The target is a DJ-1 family protein from a Planctomycetota bacterium.

Target sequence: MANERPSEDQNHWRGGHGGSCYPRRVKLAGKRIVFVLPRQGYREEEFDEPQRAAERAGGKVLVAGSCLDWASGLAGGRRPPDLLLGAVRADELDGLLFVGGYGASEYFADRRAHALARAVLAAGKPVGAICYAVSTLAAAGLLEGVEVSGHPDRADHLRACGALLRDAPVTRSGSLLTGRDPAAARPFAAAWTDLLAEG

Starting binder sequence: GLSLAEQIEEEAEEIERRGDRDAARFVREVARRIKEEGVKDLWDLFKELEKKFGVSVDDLLLRYPEAFDVLFDLLREARR

Co-folded model of the target and the binder:
């Protein structure tokens, strides 16, 4: 089979001048990242910003949901899931992110979400949650004595589960990354991409 | 079967029967806003109405999940 094509590496610049603040597209090449999205009421910024950052860095983002109907965001976003949450395997992904919004409450007591988060974190792989979704990790028993960010509405729940809640937009605790609210979505996305690149 | 508007009213009546008048008012007003005015961002509407009725949406989501399921379905239909 004779198939001679020039390498894409012959392009001499990635766009913009030499201070590019995002990595080349290969930083996450080969990484598969699963975002768990509520069926209804997800917060668009908390999905869009981390998705955009990971994909720009060459990662593959897959969306898991509780059903295959398209997810409906708080401000009209629409995203069909790629697979059911029950079909997600911890050994086939490189990072797991729980997206917030009021709809994240559907996963607070979901045993499948809990088991997946535990397995991914036990494997030393990144687990993230933003806003309301931090309560899913708390309910899974993963946050006892752990410094986290989370939405102020959930503060009583997070503390009752033993979390050390910080008033910070983003908190990293080992392989765990948590974010407070939609305004934190961009700094969260940057930290999430960096964390994914480490492993 | 029941339209989404009828289902929401049944949910609101049940909430009222449990004695939670402010939550029932919240549910009815969310439905009215979706149907009559449109909702750009449900988070902003919920925060506005928390203040108006002295309720906590975080609390109501857990206490009345069926009512919120129908409200979300109504919003999904309205945005179709």
């Amino acid at each position: 089979m004779a198939n001679e094509r020039p390498s894409e590496d012959q392009n001499h610049w990635r766009g913009g001048h030499g201070g590019s603040c995002y990595p080349r597209r290969v930083k996450l090449a080969g990484k598969r990242i699963v975002f768990v999205l509520p069926r209804q009421g997800y917060r668009e910024e908390e999905f869009d910003e981390p998705q955009r950052a990971a994909e720009r860095a060459g990662g593959k983002v897959l969306v898991a949901g509780s059903c295959l109907d398209w997810a409906s965001g708080l401000a009209g976003g629409r995203r069909p899931p790629d697979l059911l949450l029950g079909a997600v395997r911890a050994d086939e992904l490189d990072g797991l992110l729980f997206v917030g919004g009021y709809g994240a409450s559907e996963y607070f007591a979901d045993r499948r979400a809990h088991a997946l988060a535990r397995a991914v974190l036990a494997a030393g792989k990144p687990v993230g949650a933003i806003c309301y979704a931090v309560s899913t990790l708390a309910a899974a028993g993963l946050l006892e004595g752990v410094e986290v960010s989370g939405h102020p509405d959930r503060a009583d729940h997070l503390r009752a589960c033993g979390a050390l809640l910080r008033d910070a937009p983003v908190t990293r605790s080992g392989s765990l990354l948590t974010g407070r609210d939609p305004a934190a979505a961009r700094p969260f996305a940057a930290a999430w991409t960096d964390l994914l690149a480490e492993g | 079967g029941l339209s989404l508007a009828e289902q929401i009213e049944e949910e609101a009546e049940e909430i009222e029967r449990r004695g939670d008048r402010d939550a029932a008012r919240f549910v009815r007003e969310v439905a009215r806003r979706i149907k009559e005015e449109g909702v750009k961002d449900l988070w902003d509407l919920f925060k506005e109405l928390e203040k108006k009725f002295g309720v906590s949406v975080d609390d109501l989501l857990l206490r009345y999940p069926e009512a919120f399921d129908v409200l979300f379905d109504l919003l999904r239909e309205a945005r179709r």

All structures and binding outcomes here are computed predictions, not measurements.

## Mutant 1: R76Y

The predicted effect of R76Y is strongly negative. In the starting design, our first reference, this helix 5 arginine hydrogen-bonds to the backbone of target R39 and W70 and rests against W70. With tyrosine, the binder cannot be placed reliably. A rigid ring probably cannot reproduce arginine's reach and multiple hydrogen-bond donors.

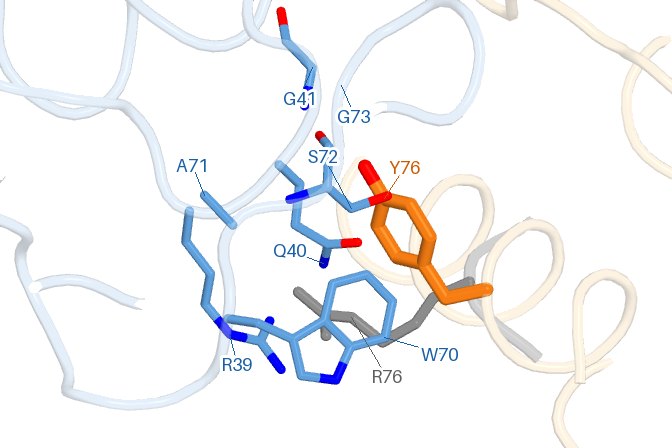
R76Y laid onto the earlier pose near target R39, Q40 and W70, with the old side chain gray, the new one orange and target residues blue. These views use one predicted model apiece and draw its polar contacts as dashes; a bond that most other predictions lack is treated as absent in the text.

## Mutant 2: D41E

D41E is predicted to be very harmful. The binder's D41, in the loop before helix 3, forms a salt bridge with target R43 and touches target A75. Glutamate keeps the charge, yet leaves no trustworthy binding mode, suggesting that side-chain length matters here.

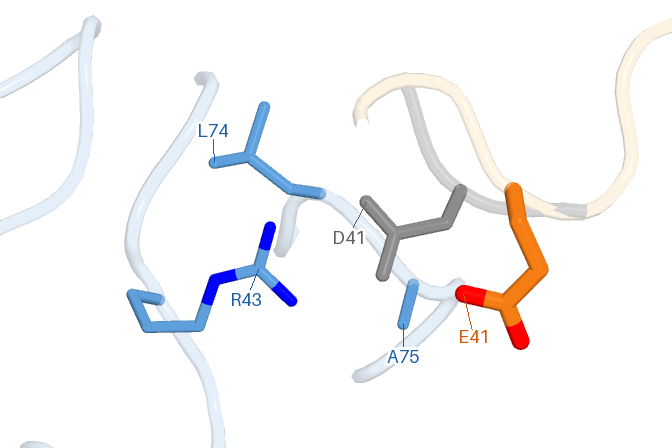
D41E with target R43, L74 and A75.

## Mutant 3: L42E and R76M

Together, L42E and R76M are computed to be highly unfavorable. Binder L42, on helix 3, lies against target L74 and shares a backbone hydrogen bond with it. Glutamate brings charge to that nonpolar contact, while methionine lacks the donors of binder R76. Either could explain why the placement becomes uncertain.

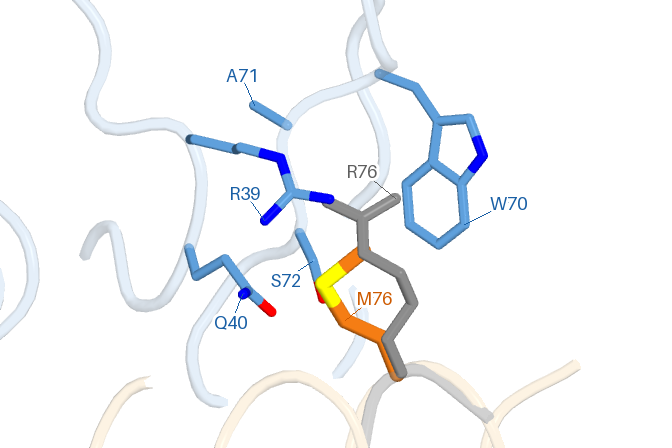
R76M laid onto the earlier pose near target R39, Q40 and W70.

## Mutant 4: D41W and F72W

The pair D41W and F72W is predicted to diminish binding sharply. One replacement removes the acid facing target R43, and the other enlarges the helix 5 ring that rests on target Q40. No dependable complex emerges, and lost charge cannot be separated from added bulk.

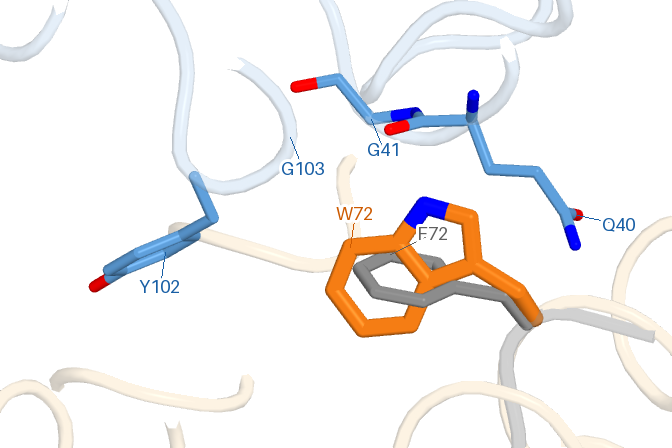
F72W laid onto the earlier pose near target Q40, G41 and Y102.

## Mutant 5: K47F

For K47F, the predicted effect is strongly negative. The helix 3 lysine forms a salt bridge with target D153. Without it, the binder adopts a different pose, with the phenylalanine against target Y22, R25 and V26. The charge pair may help specify the original site.

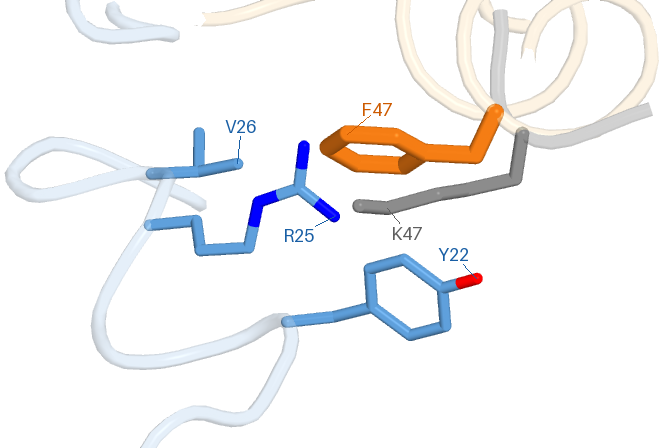
K47F near target Y22, R25 and V26, with the old binder laid onto the new pose.

## Mutant 6: R76V

R76V is computed to be very unfavorable. Short, nonpolar valine cannot hydrogen-bond to the backbone of target R39 and W70 as arginine does, and the pose becomes unreliable. As with tyrosine, the starting design seems to miss a long polar side chain here.

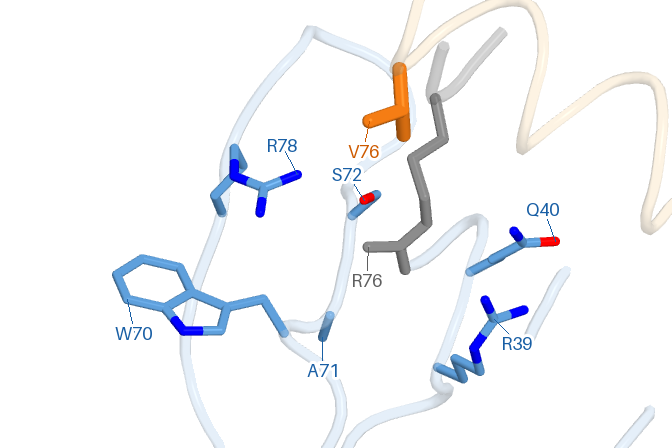
R76V with target R39, W70 and R78.

## Mutant 7: D41M

D41M is predicted to be severely harmful. Methionine cannot form the salt bridge with target R43, and no convincing arrangement is found. Since glutamate fares similarly, the site appears to suit aspartate's particular combination of charge and short reach.

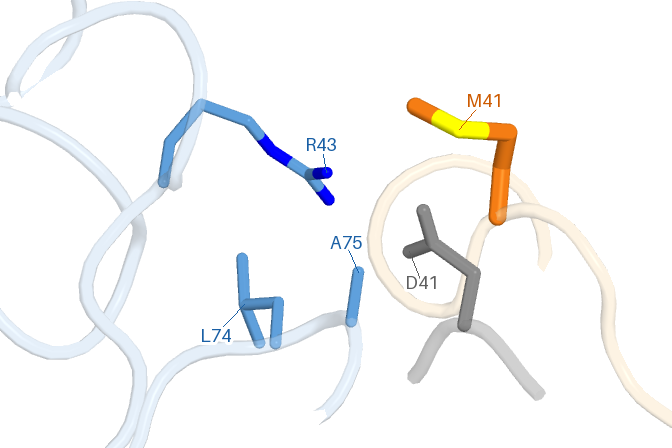
D41M with target R43, L74 and A75.

## Mutant 8: E10R and P65R

Combining E10R and P65R is predicted to boost binding. Binder position 10, on helix 1, has no lasting target contact before or after. Position 65, on helix 5, goes from having none to touching acidic target E106, a reasonable partner for arginine. That contact may contribute, but neither replacement is tested alone. Both are carried into the new reference.

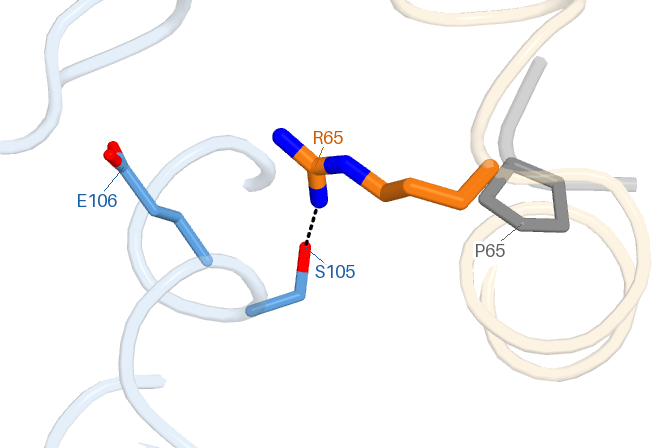
P65R with target S105 and E106.

## Mutant 9: L61I

L61I is predicted to be harmless. Both isomers lie against target Y102 from helix 4, so this hydrophobic contact seems to tolerate a shift in branching. Binder R76 gains a hydrogen bond to target Q40 without evident benefit. The reference keeps leucine.

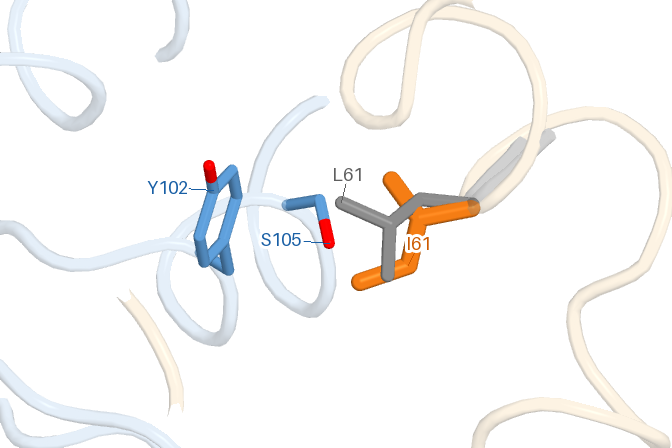
L61I with target Y102 and S105.

## Mutant 10: W43Y

The predicted effect of W43Y is positive. The helix 3 tryptophan touches target L74, Y102, Y132 and H151, whereas tyrosine keeps the Y102 contact and hydrogen-bonds to H151. Elsewhere, the backbone of binder D58 gains a hydrogen bond to target S105, and binder R65 forms a salt bridge with target E106. The smaller side chain may let the surfaces settle together better. This mutant becomes the reference.

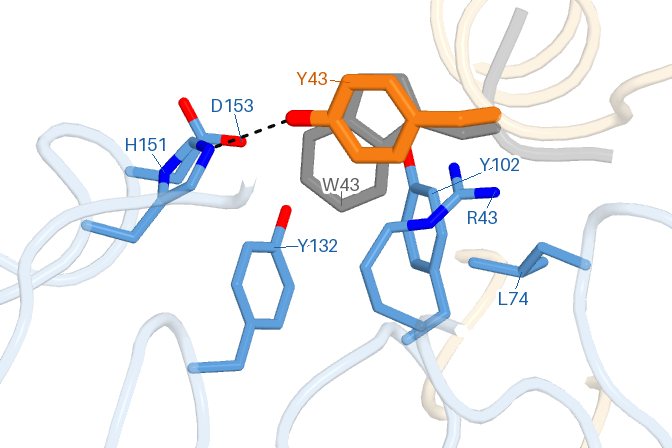
W43Y with target L74, Y102, Y132 and H151.

## Mutant 11: L62N

L62N is computed to be neutral. The helix 4 leucine rests on target E106, while asparagine only grazes it and neighboring S105. The new bonds from binder D58 and R65 also disappear, so they are unlikely to be the whole explanation for the previous gain. The reference is unchanged.

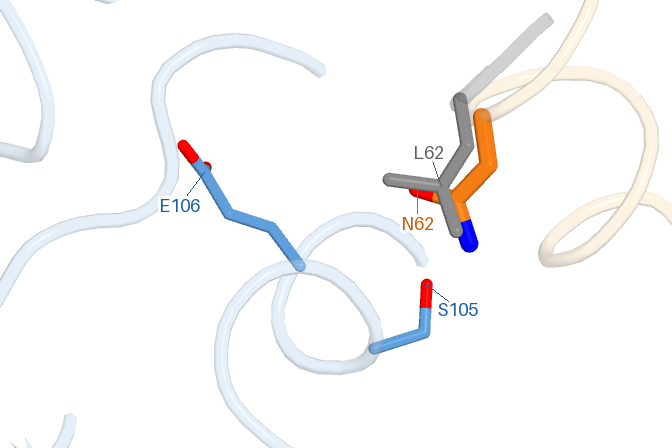
L62N with target S105 and E106.

## Mutant 12: D58P

D58P is predicted to be helpful. On helix 4, aspartate touches target S105 and bonds to it through the backbone. Proline keeps that bond and lies against target Y102 and Y132, aromatic faces that plausibly suit its nonpolar ring better than a carboxylate.

The neighbors adjust too. Binder L42 and F72 gain contact with target L74, and the backbone of binder Y43 bonds to target Y102, while binder K47 and E50 give up contacts with that tyrosine. Proline joins the reference.

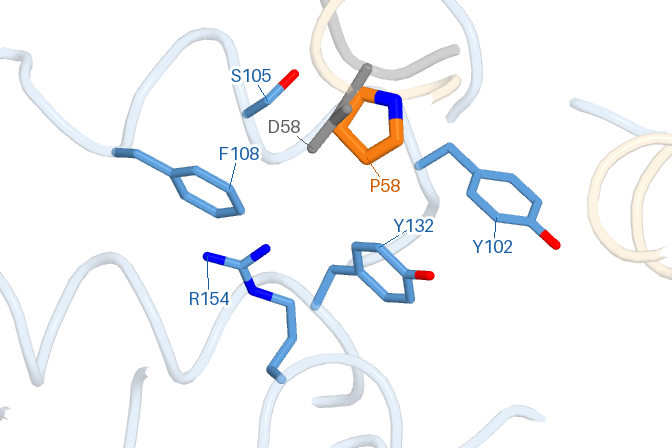
D58P with target Y102, S105 and Y132.

## Mutant 13: Y43L

Y43L leaves predicted binding about the same. Leucine retains the contacts with target R43 and Y102, including the backbone bond to Y102, but loses the P182 contact and the hydrogen bond to H151. That bond thus looks dispensable, and tyrosine's advantage over tryptophan may lie more in size. The reference keeps tyrosine.

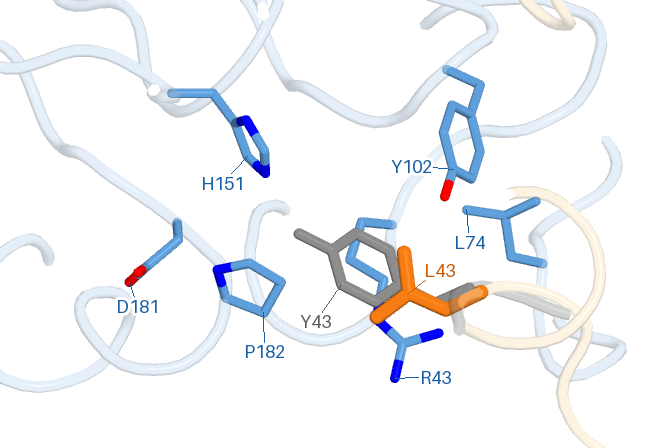
Y43L with target R43, Y102, H151 and P182.

## Mutant 14: L62M

The predicted effect of L62M is neutral. Methionine covers target S105 and E106 just as leucine does in the current reference. With asparagine also tolerated, the position seems undemanding. Leucine stays.

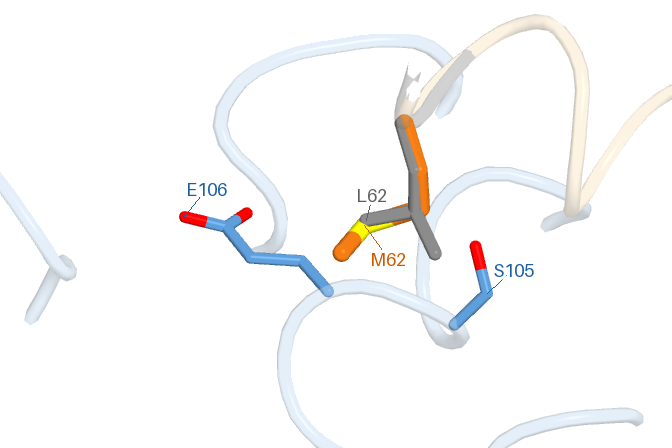
L62M with target S105 and E106.

## Mutant 15: L42I and K47Y

L42I with K47Y is predicted to diminish binding greatly. Isoleucine still touches target L74 but loses the backbone hydrogen bond to it. Tyrosine only brushes target Y102, giving up lysine's backbone bond to that residue and its salt bridge with target D153.

Nearby, binder D41 loses target R43 and A75, and binder Y43 loses its backbone bond to target Y102 while gaining contact with L74. The result echoes K47F, though either replacement could be responsible. Neither is kept.

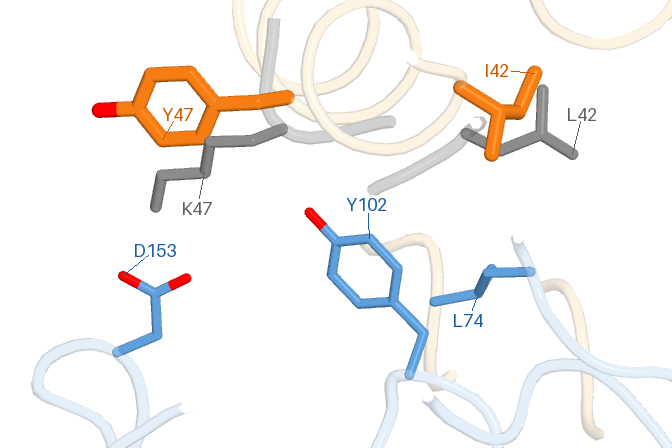
K47Y and L42I with target L74, Y102 and D153.

## Mutant 16: R79Q

R79Q is predicted to be harmless. Near the end of helix 5, arginine leans on target A75 and hydrogen-bonds to its backbone. Glutamine preserves the bond, suggesting that a neutral donor suffices. The reference retains arginine.

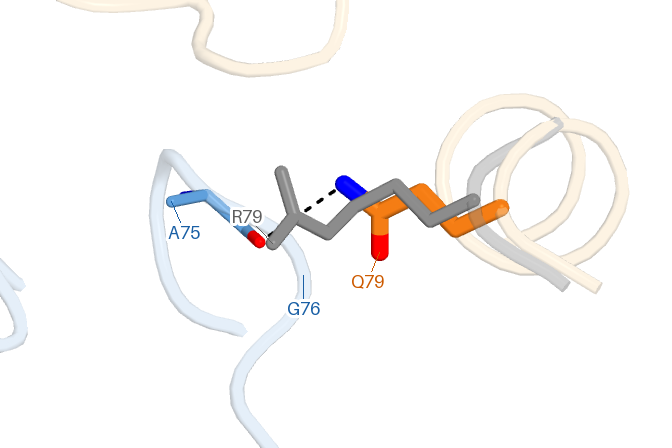
R79Q with target A75 and G76.

## Mutant 17: F72L

F72L is computed to make little difference. The binder's phenylalanine spans target Q40, G41, S72, G73 and L74. Leucine reaches only Q40 and S72, and binder L75 loses touch with target G76. The contacts do not explain why this smaller footprint costs so little. Phenylalanine stays.

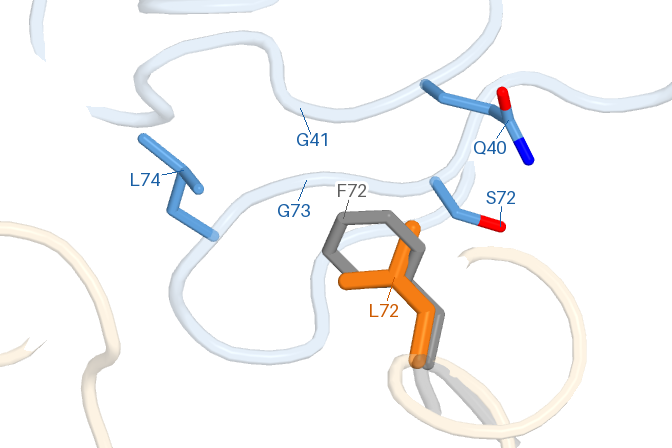
F72L with target Q40, G41, S72, G73 and L74.

## Mutant 18: V57P

For V57P, the predicted effect is neutral. Valine and proline both sit against target Y102 from helix 4, so either compact nonpolar side chain seems adequate. The reference keeps valine.

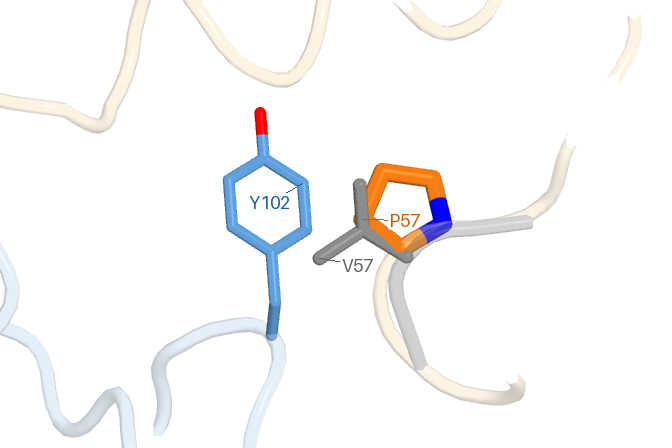
V57P with target Y102.

## What this target wants

The best design is mutant 12, carrying E10R, W43Y, D58P and P65R. It is predicted to bind far better than the starting design, with a confidently modelled interface.

Final binder sequence: GLSLAEQIEREAEEIERRGDRDAARFVREVARRIKEEGVKDLYDLFKELEKKFGVSVPDLLLRYREAFDVLFDLLREARR

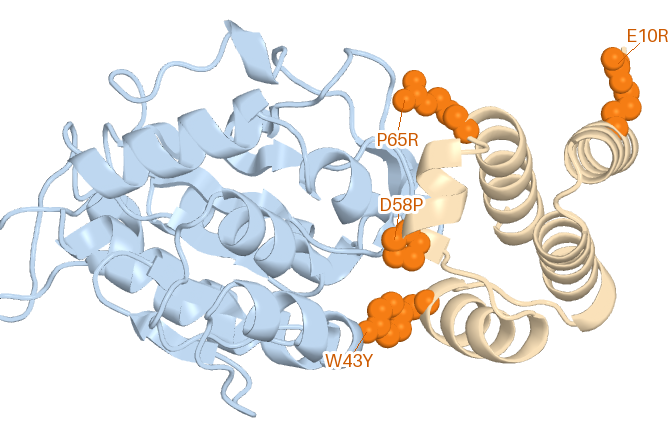
The final complex, with the target pale blue, the binder pale orange and side chains that differ from the start as orange spheres.

The predictions favor a largely nonpolar cluster around target Y102, formed by binder Y43, F46, V57, P58 and L61. Tyrosine is preferred to tryptophan at 43, where leucine also serves, and proline to aspartate at 58. Binder L42, F46 and F72 cover target L74, and L42 adds a backbone hydrogen bond that looks worth preserving.

They also favor two salt bridges, binder D41 with target R43 and binder K47 with target D153. Avoid longer or nonpolar side chains at 41 and aromatics at 47.

On helix 5, the predictions support keeping R76, although its replacements are tested only in the starting design and it ends up against target G76 and R78. Binder R65 also shifts, finishing near target R39 and Q40, which binder D69 engages through a salt bridge and a hydrogen bond. The E106 pairing is therefore no firm requirement.

Binder positions 57, 61, 62, 72 and 79 accept the modest changes tried singly, with no predicted gain. Overall, the predictions favor keeping the two salt bridges intact while refining the fit around target Y102.